# Reshaping a nanobody against a Catenovulum histidine kinase

The surface covered by the binder was an almost entirely helical part of a histidine kinase from Catenovulum, where greasy side chains and small glycines and alanines mix with charged residues. The target sequence may represent just one domain of the protein.

Target sequence: MVIDKADALERLAGNEQLFVMLVNKFTDQYKNSTQEVANLVSSGQLKDAAVLVHSIKGAAGNLSMIELYNHAKALEAELRAENTAVDSMLTDFSQALQAVIDETSSW

Starting nanobody: EVQLQASGGGFVQPGGSLRLSCAASGYTFNFYYMGWFRQAPGKEREFVSAISLDDDGYTYYADSVKGRFTISRDNSKNTVYLQMNSLRAEDTATYYCAPAFYIGGTIIAISYDYWGQGTQVTVSS

Modelled complex:
């Protein structure tokens, strides 16, 4: 499930307009984040990459973007451990982020 | 349905300490960030501190409280704490806890429905 709307609405006291607004704010903010993370990793800026992924993880968790949250959590952990062998995790993260963007594009 | 109640406020002299608690009623934490906010009479509500509720426990502080306040959590008790040291007169406010979003480097409170009555902190000599 790309996004669990019912779970997210429970956190937002049923406010669907706020949920849609927050989802749109999320996609506007992070739509290019896969490329930004990849650039930071390739330039050795692993702490900066981890900070960006952390931001996405937290927002994804609150908006019930479950797969994106899990992939972001795994990727963040490796970046904070200063591991550079993260290509498959970057791919998984990128696909999950794009799935959110695609799912919500008509919202 | 979920109510978050801040407690532990009181009257304290400048330089003193207080420890605030934020307890969720009704069920376990399912939010990924919790924040402390405060509002003095006639002022806008302002961010104080936030903590990530997942495994990493990331903390955030407003510049005005860095080094003096420490946020912490006990997920087994569904409780978030704010340890306030070296209190100043400008810390006088009603303090609230609320679920929060961290988007683009900014902490945004989710909803007034979770904020409860707050707890009064008064710092005066």
């Amino acid at each position: 499930m790309v996004i669990d709307k019912a779970d997210a609405l429970e956190r937002l006291a049923g406010n669907e307009q706020l949920f849609v607004m927050l989802v749109n704010k999320f996609t506007d903010q992070y739509k290019n984040s896969t490329q930004e993370v990849a650039n930071l990793v390739s330039s050795g800026q692993l702490k900066d990459a981890a900070v960006l992924v952390h931001s996405i993880k937290g927002a994804a968790g609150n908006l019930s973007m479950i797969e994106l949250y899990n992939h972001a959590k795994a990727l963040e952990a490796e970046l904070r451990a200063e591991n550079t062998a993260v290509d498959s995790m970057l791919t998984d993260f990128s696909q999950a982020l794009q799935a959110v963007i695609d799912e919500t594009s008509s919202w | 349905e979920v109510q978050l109640q801040a407690s532990g406020g009181g009257f304290v002299q400048p330089g003193g300490s207080l420890r605030l608690s934020c307890a969720a009623s009704g069920y376990t934490f399912n939010f990924y960030y919790m924040g402390w906010f405060r509002q003095a009479p006639g002022k806008e509500r302002e961010f104080v501190s936030a903590i990530s509720l997942d495994d990493d426990g990331y903390t955030y502080y407003a510049d005005s409280v860095k080094g003096r306040f420490t946020i912490s959590r006990d997920n087994s008790k569904n409780t978030v704490y704010l340890q306030m040291n070296s209190l100043r007169a400008e810390d006088t406010a009603t303090y609230y806890c609320a679920p929060a979003f961290y988007i683009g480097g900014t902490i945004i409170a989710i909803s007034y429905d979770y904020w409860g009555q707050g707890t009064q902190v008064t710092v005066s000599s």

Residues are numbered sequentially along each chain, without an antibody numbering scheme. All structures and binding effects were computed, with a model scoring the interface, and none was measured. Each step was compared with the working design, the best so far. Initially this was the starting nanobody, which the model could not place reliably on the target.

## Step 1: Y27->D, N30->D, Y32->F and Y114->P

Together, these CDR1 and CDR3 replacements were predicted to be neutral and were not kept. Binder D30 lay against target R11, and binder F32 against target G58, G61, N62 and Y69, with a backbone hydrogen bond to N62. Binder D27 and P114 found no lasting partner. Why the new contacts brought no gain was unclear.

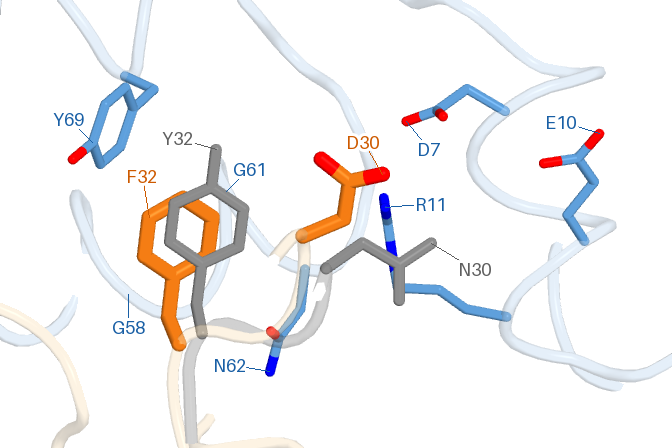
Y32->F and N30->D are shown with target R11, G58, N62 and Y69, with old side chains gray, new ones orange and target residues blue. Dashes in these pictures mark polar contacts in a single prediction; the text counts only contacts that most of the models share.

## Step 2: Y32->T and Y58->Q

Exchanging these CDR1 and CDR2 tyrosines for smaller polar residues was predicted to impair binding. Neither this variant nor its parent had a dependable placement, so contacts could not explain the result.

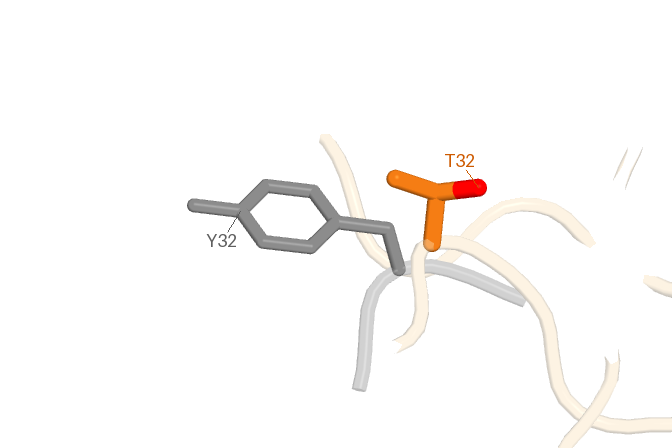
Y32->T is shown with the old binder laid onto the new pose and no target residue near enough to draw.

## Step 3: Y32->Q and F101->I

With these CDR1 and CDR3 replacements, the modelled interface improved greatly, and the pair entered the working design. The binder now had a defined position, with its Q32 against target G58 and its I101 among target L22, A59, N62 and L63. A compact, branched side chain probably suited this largely nonpolar patch, although neither replacement was tested alone.

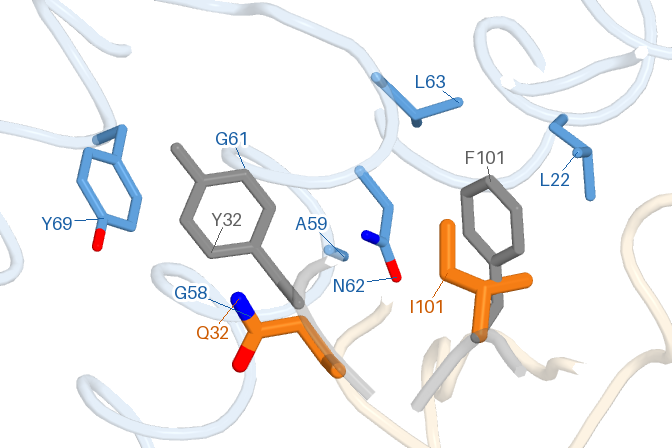
F101->I and Y32->Q are shown with target L22, G58, A59, N62 and L63.

## Step 4: G104->D and I108->L

This CDR3 pair was predicted to be strongly deleterious. Binder G104 had hydrogen-bonded through its backbone to target Y30, and binder I108 had rested on target L22 and K25; now the complex was ill-defined. Glycine allows backbone shapes that other residues resist, so losing it may have distorted the loop.

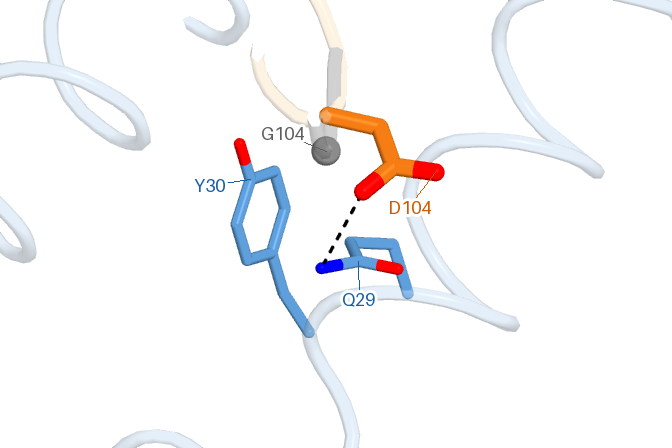
G104->D is shown with target Q29 and Y30.

## Step 5: I101->L and I108->L

Turning both CDR3 isoleucines into leucines weakened the modelled interaction. Binder L101 kept target L22 and N62 but lost A59 and L63, while binder L108 only grazed target L22. New salt bridges from binder D54 and D56 to target K57 did not compensate. Leucine is an isomer of isoleucine, so shape apparently mattered beyond greasiness.

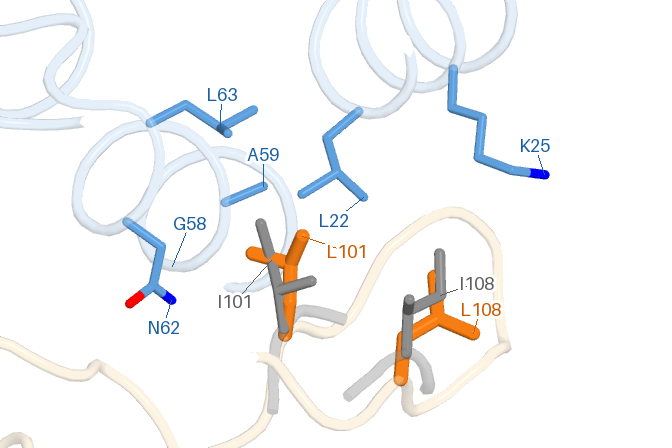
I101->L and I108->L are shown with target L22, K25, A59, N62 and L63.

## Step 6: F31->E and G104->F

The variant with these CDR1 and CDR3 replacements was inferior by the score. Binder F31 had leaned on target R11, which the glutamate hardly reached despite its complementary charge. Binder F104 traded the hydrogen bond to target Y30 for packing on target L22, K25, F26 and A59. The binder shifted and its I101 left target L22, suggesting that the ring competed for that patch.

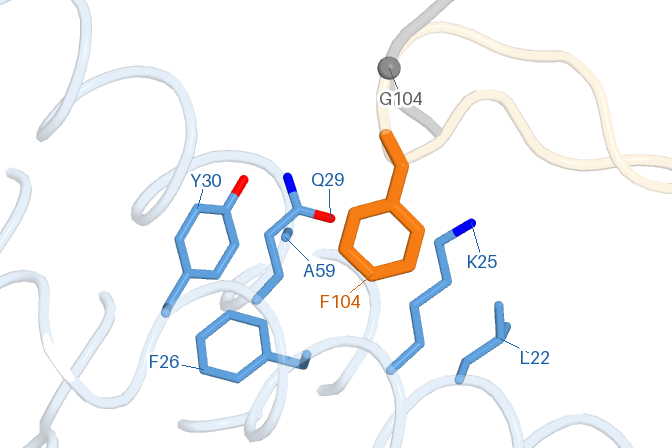
G104->F is shown with target L22, K25, F26 and A59, the old binder laid onto the new pose.

## Step 7: I108->P

Proline at this CDR3 position was predicted to impair binding severely. The isoleucine had touched target L22 and K25, whereas the variant could not be placed with confidence. Proline restricts the backbone and lacks an amide hydrogen, so it may have disturbed the whole loop.

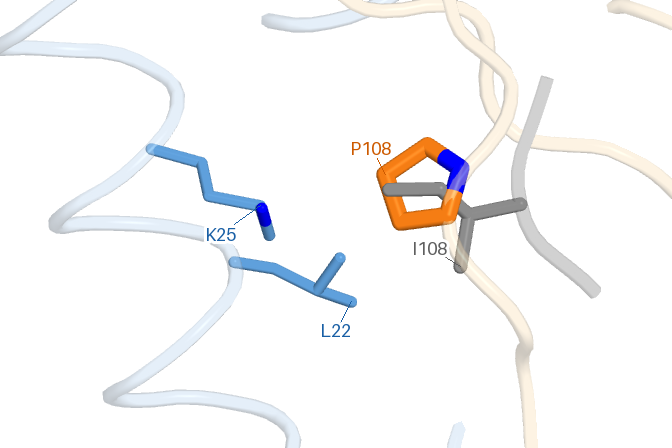
I108->P is shown with target L22 and K25.

## Step 8: I110->M

Methionine at this CDR3 position strengthened the modelled interaction and was carried forward. Isoleucine had touched only target L12, while methionine also reached target R11 and N62. Binder Y114 gained a hydrogen bond to the backbone of target R11. The longer, flexible side chain probably bridged a gap that isoleucine could not.

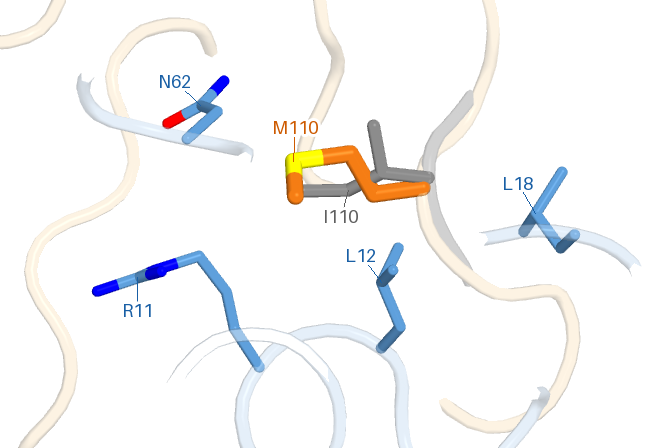
I110->M is shown with target R11, L12, L18 and N62.

## Step 9: D56->T, I101->F, S111->F and D113->S

The modelled interface deteriorated with these CDR2 and CDR3 replacements. Binder T56 still touched target H54 but lacked the aspartate's hydrogen bond, binder F101 lost target A59, and binder S113 let go of target A13. Binder F111 packed on target L12, A13 and N15, improving on the serine's faint contacts without offsetting the losses. No single cause could be isolated.

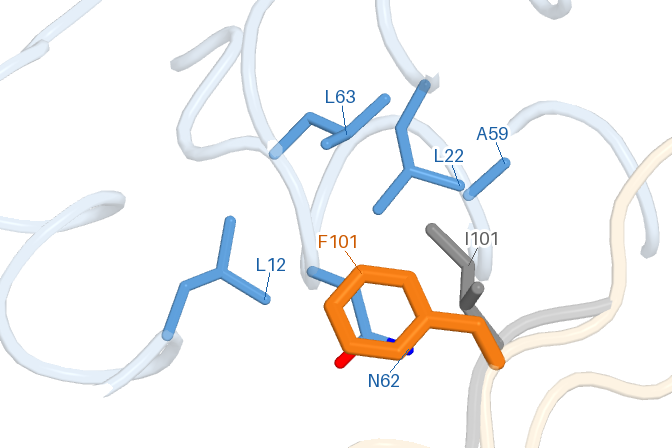
I101->F is shown with target L22, A59, N62 and L63.

## Step 10: F29->Y and Y33->F

Adding one ring hydroxyl in CDR1 and removing another was predicted to be neutral, and the working design stayed unchanged. Binder position 29 lost its packing on target E10 and R11, which was apparently dispensable here. Neither ring at binder position 33 touched the target consistently.

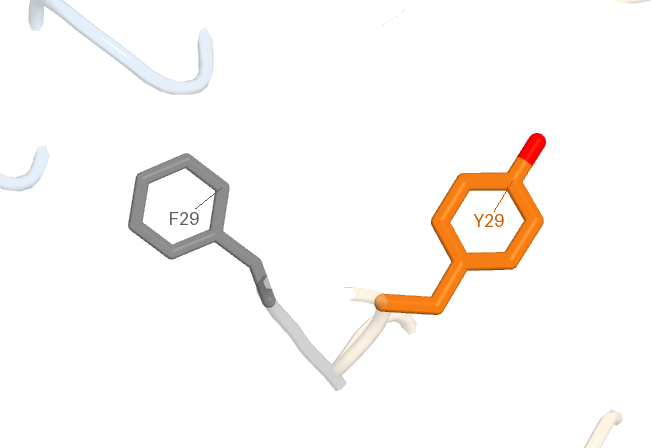
F29->Y is shown with the old binder laid onto the new pose and no target residue within drawing range.

## Step 11: I108->R and S111->D

These charged CDR3 replacements made the modelled interaction much weaker, leaving no reliable arrangement. Binder I108 had lain on target L22 and K25, where arginine might have been repelled by the lysine. Binder S111 had skimmed target L12, A13 and L18, nonpolar neighbors likely to suit aspartate poorly.

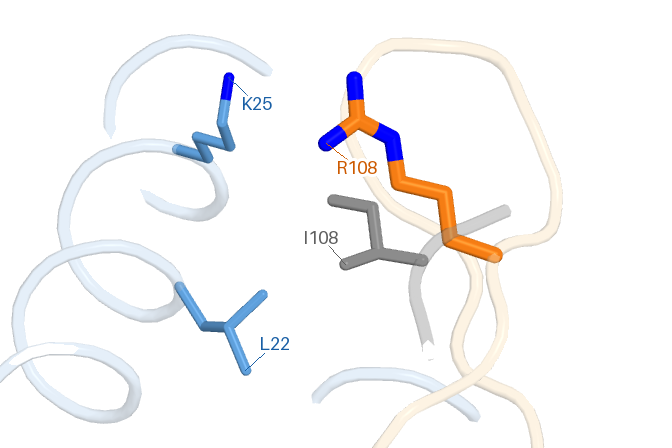
I108->R is shown with target L22 and K25.

## Step 12: A100->V and T106->D

This CDR3 pair was predicted to be beneficial and joined the working design. Binder D106 retained the threonine's packing on target K25 and added a salt bridge to it. Binder V100 made a backbone hydrogen bond to target N62, which alanine had only brushed, and binder Y33 engaged target H54 and G58. Charge pairing and a better-seated loop may both have contributed.

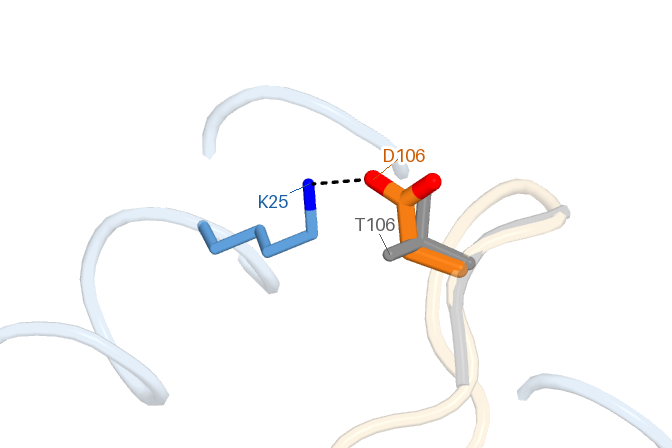
T106->D is shown with target K25.

## Step 13: I103->L

This conservative CDR3 replacement was predicted to impair binding. Isoleucine had packed on target K25, F26 and Q29; leucine gave up Q29 and picked up target L22 and Y30. Meanwhile, binder G104 lost its backbone hydrogen bond to target Y30. Moving the branch point probably nudged the loop out of position.

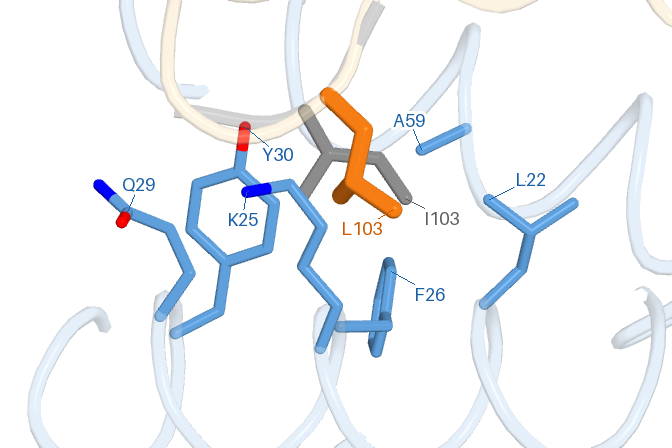
I103->L is shown with target L22, K25, F26, Q29 and Y30.

## Step 14: Y58->F and I103->M

With these CDR2 and CDR3 replacements, the modelled interface deteriorated sharply. Binder F58 kept target H54 but lost V51. Binder M103, like leucine, left target Q29, spreading over target L22, K25, F26, Y30 and A59. Binder F29 and Y33 also lost packing, so broader local contact may have compromised the overall fit.

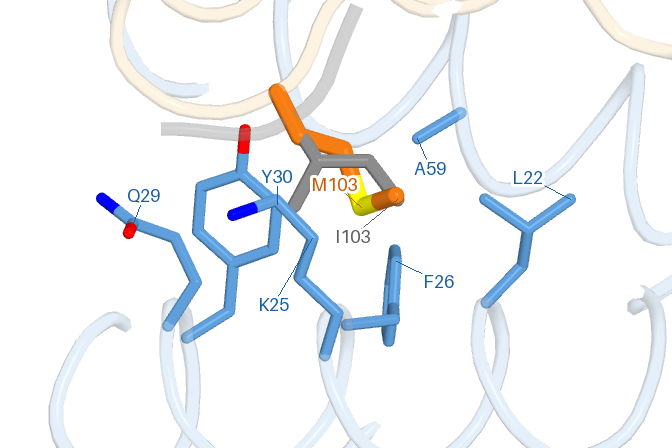
I103->M is shown with target L22, K25, F26, Q29, Y30 and A59.

## Step 15: Y33->W, S52->R, Y102->F and Y114->R

This set, spanning all three CDRs, was far inferior by the score. Binder W33 lost the tyrosine's hold on target H54 and G58, although binder R52 gained a hydrogen bond to that histidine. Binder F102 left target S55, and binder position 114 switched its hydrogen bond from the backbone of target R11 to that of A13. The binder moved, pulling its F29 and N30 off target R11, perhaps because of the added bulk.

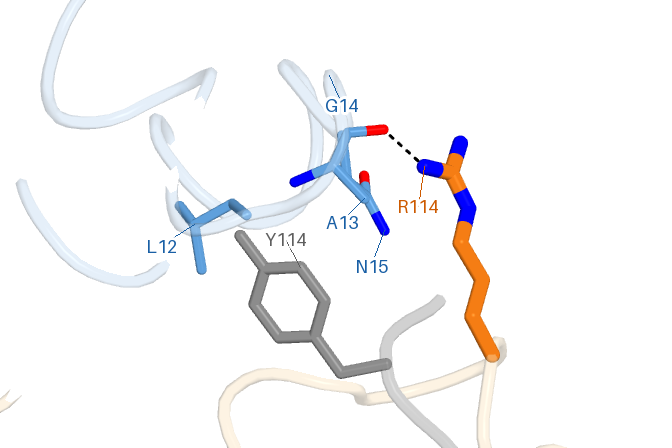
Y114->R is shown with target L12, A13, G14 and N15, the old binder laid onto the new pose.

## Step 16: Y58->Q and I103->V

Shrinking these CDR2 and CDR3 residues was predicted to be highly deleterious, and the binder's position became uncertain. Glutamine removed the ring that had rested on target V51 and H54. Valine kept isoleucine's branching but may have been too short for target K25, F26 and Q29.

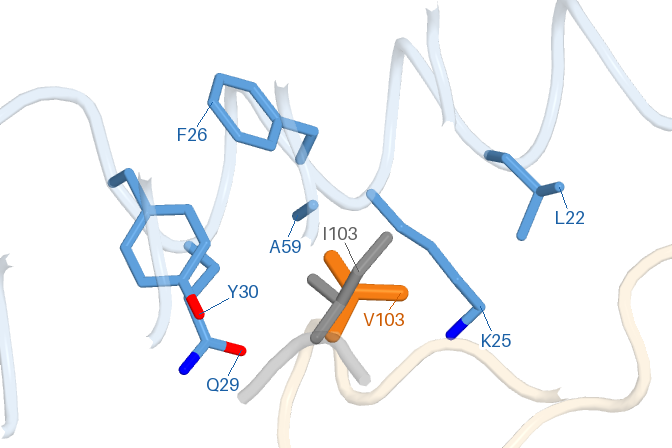
I103->V is shown with target K25, F26 and Q29.

## Step 17: I103->S

Serine at this CDR3 position greatly weakened the modelled interaction, again without a trustworthy placement. Being small and polar, it presumably could not replace the packing on target K25, F26 and Q29. Taken together, the variants here suggested a need for isoleucine's size and shape.

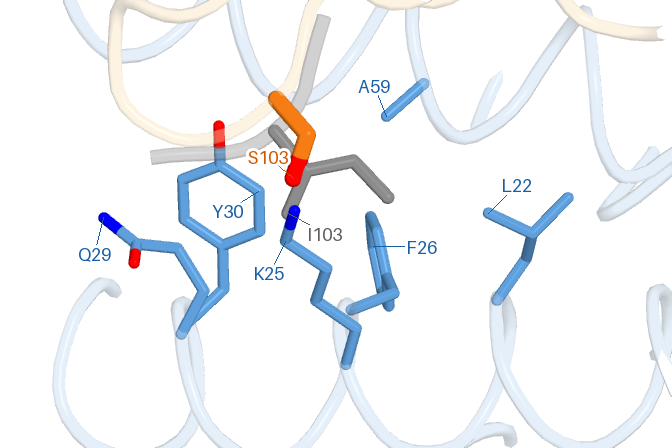
I103->S is shown with target K25, F26 and Q29.

## Step 18: N30->R, Y102->I, I108->T and Y112->D

These CDR1 and CDR3 replacements were predicted to improve binding substantially and were adopted. Binder R30 preserved the backbone hydrogen bond to target R11, and binder I102 only skimmed target Y30, S55 and A59, where tyrosine had packed on S55. Binder T108 gave up target L22 and K25, and position 112 stayed out of contact. Elsewhere, binder D54 gained a salt bridge to target K73.

These contacts did not readily explain so large a gain. Packing by binder position 108 was evidently dispensable in this combination; threonine, branched near the backbone like isoleucine, may have preserved the loop's shape.

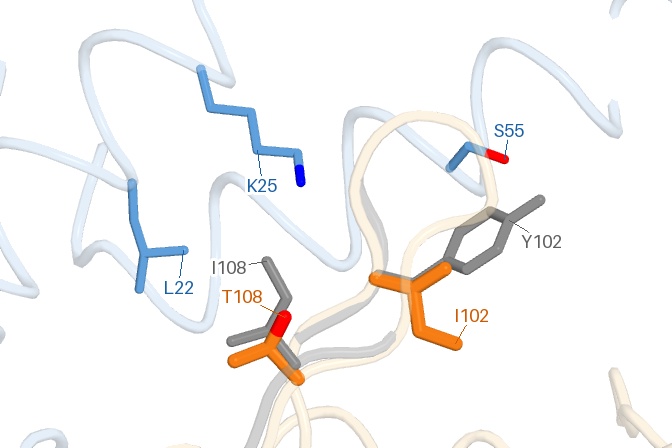
Y102->I and I108->T are shown with target L22, K25 and S55.

## The resulting design

The best design overall came from step 18 and combined the replacements of steps 3, 8, 12 and 18. It had a confidently modelled interface and was far superior to the start by the score.

Final nanobody: EVQLQASGGGFVQPGGSLRLSCAASGYTFRFQYMGWFRQAPGKEREFVSAISLDDDGYTYYADSVKGRFTISRDNSKNTVYLQMNSLRAEDTATYYCAPVIIIGGDITAMSDDYWGQGTQVTVSS

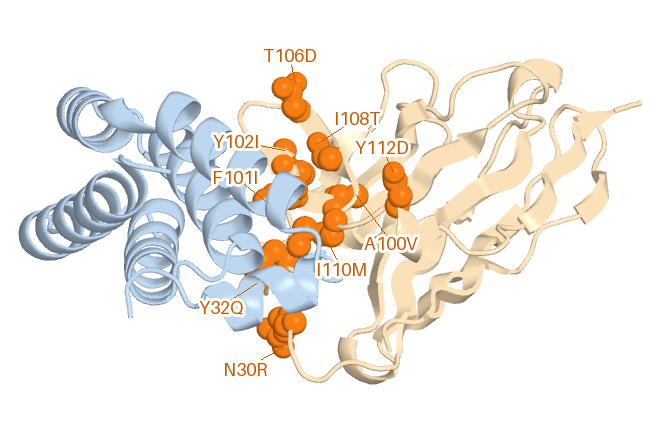
The whole final complex is shown with the target pale blue, the binder pale orange and side chains that differ from the start as orange spheres.

## What this target wants from a binder

The predictions favored a closely fitted, nonpolar core in CDR3. Binder I101 covered target L22, A59, N62 and L63, while binder I103 covered target L22, K25, F26, Q29 and Y30. Next to it, binder G104 bonded to target Y30 through its backbone, and the long, flexible binder M110 linked target R11, L12 and N62.

Polar contacts surrounded this core. The favored design paired binder D106 with target K25, and binder D54 and D56 with target K57, with the former also reaching target K73. Binder Q32 and V100 made backbone hydrogen bonds to target N62, and binder tyrosines 33, 58 and 60 gathered around target H54.

The predictions argued against leucine or serine at binder position 103 and proline at 108. On weaker evidence from combined replacements, they also disfavored valine or methionine at 103, leucine or phenylalanine at 101, leucine or arginine at 108, and losing the glycine at 104. Throughout, side-chain shape appeared to matter more than simply touching more of the target.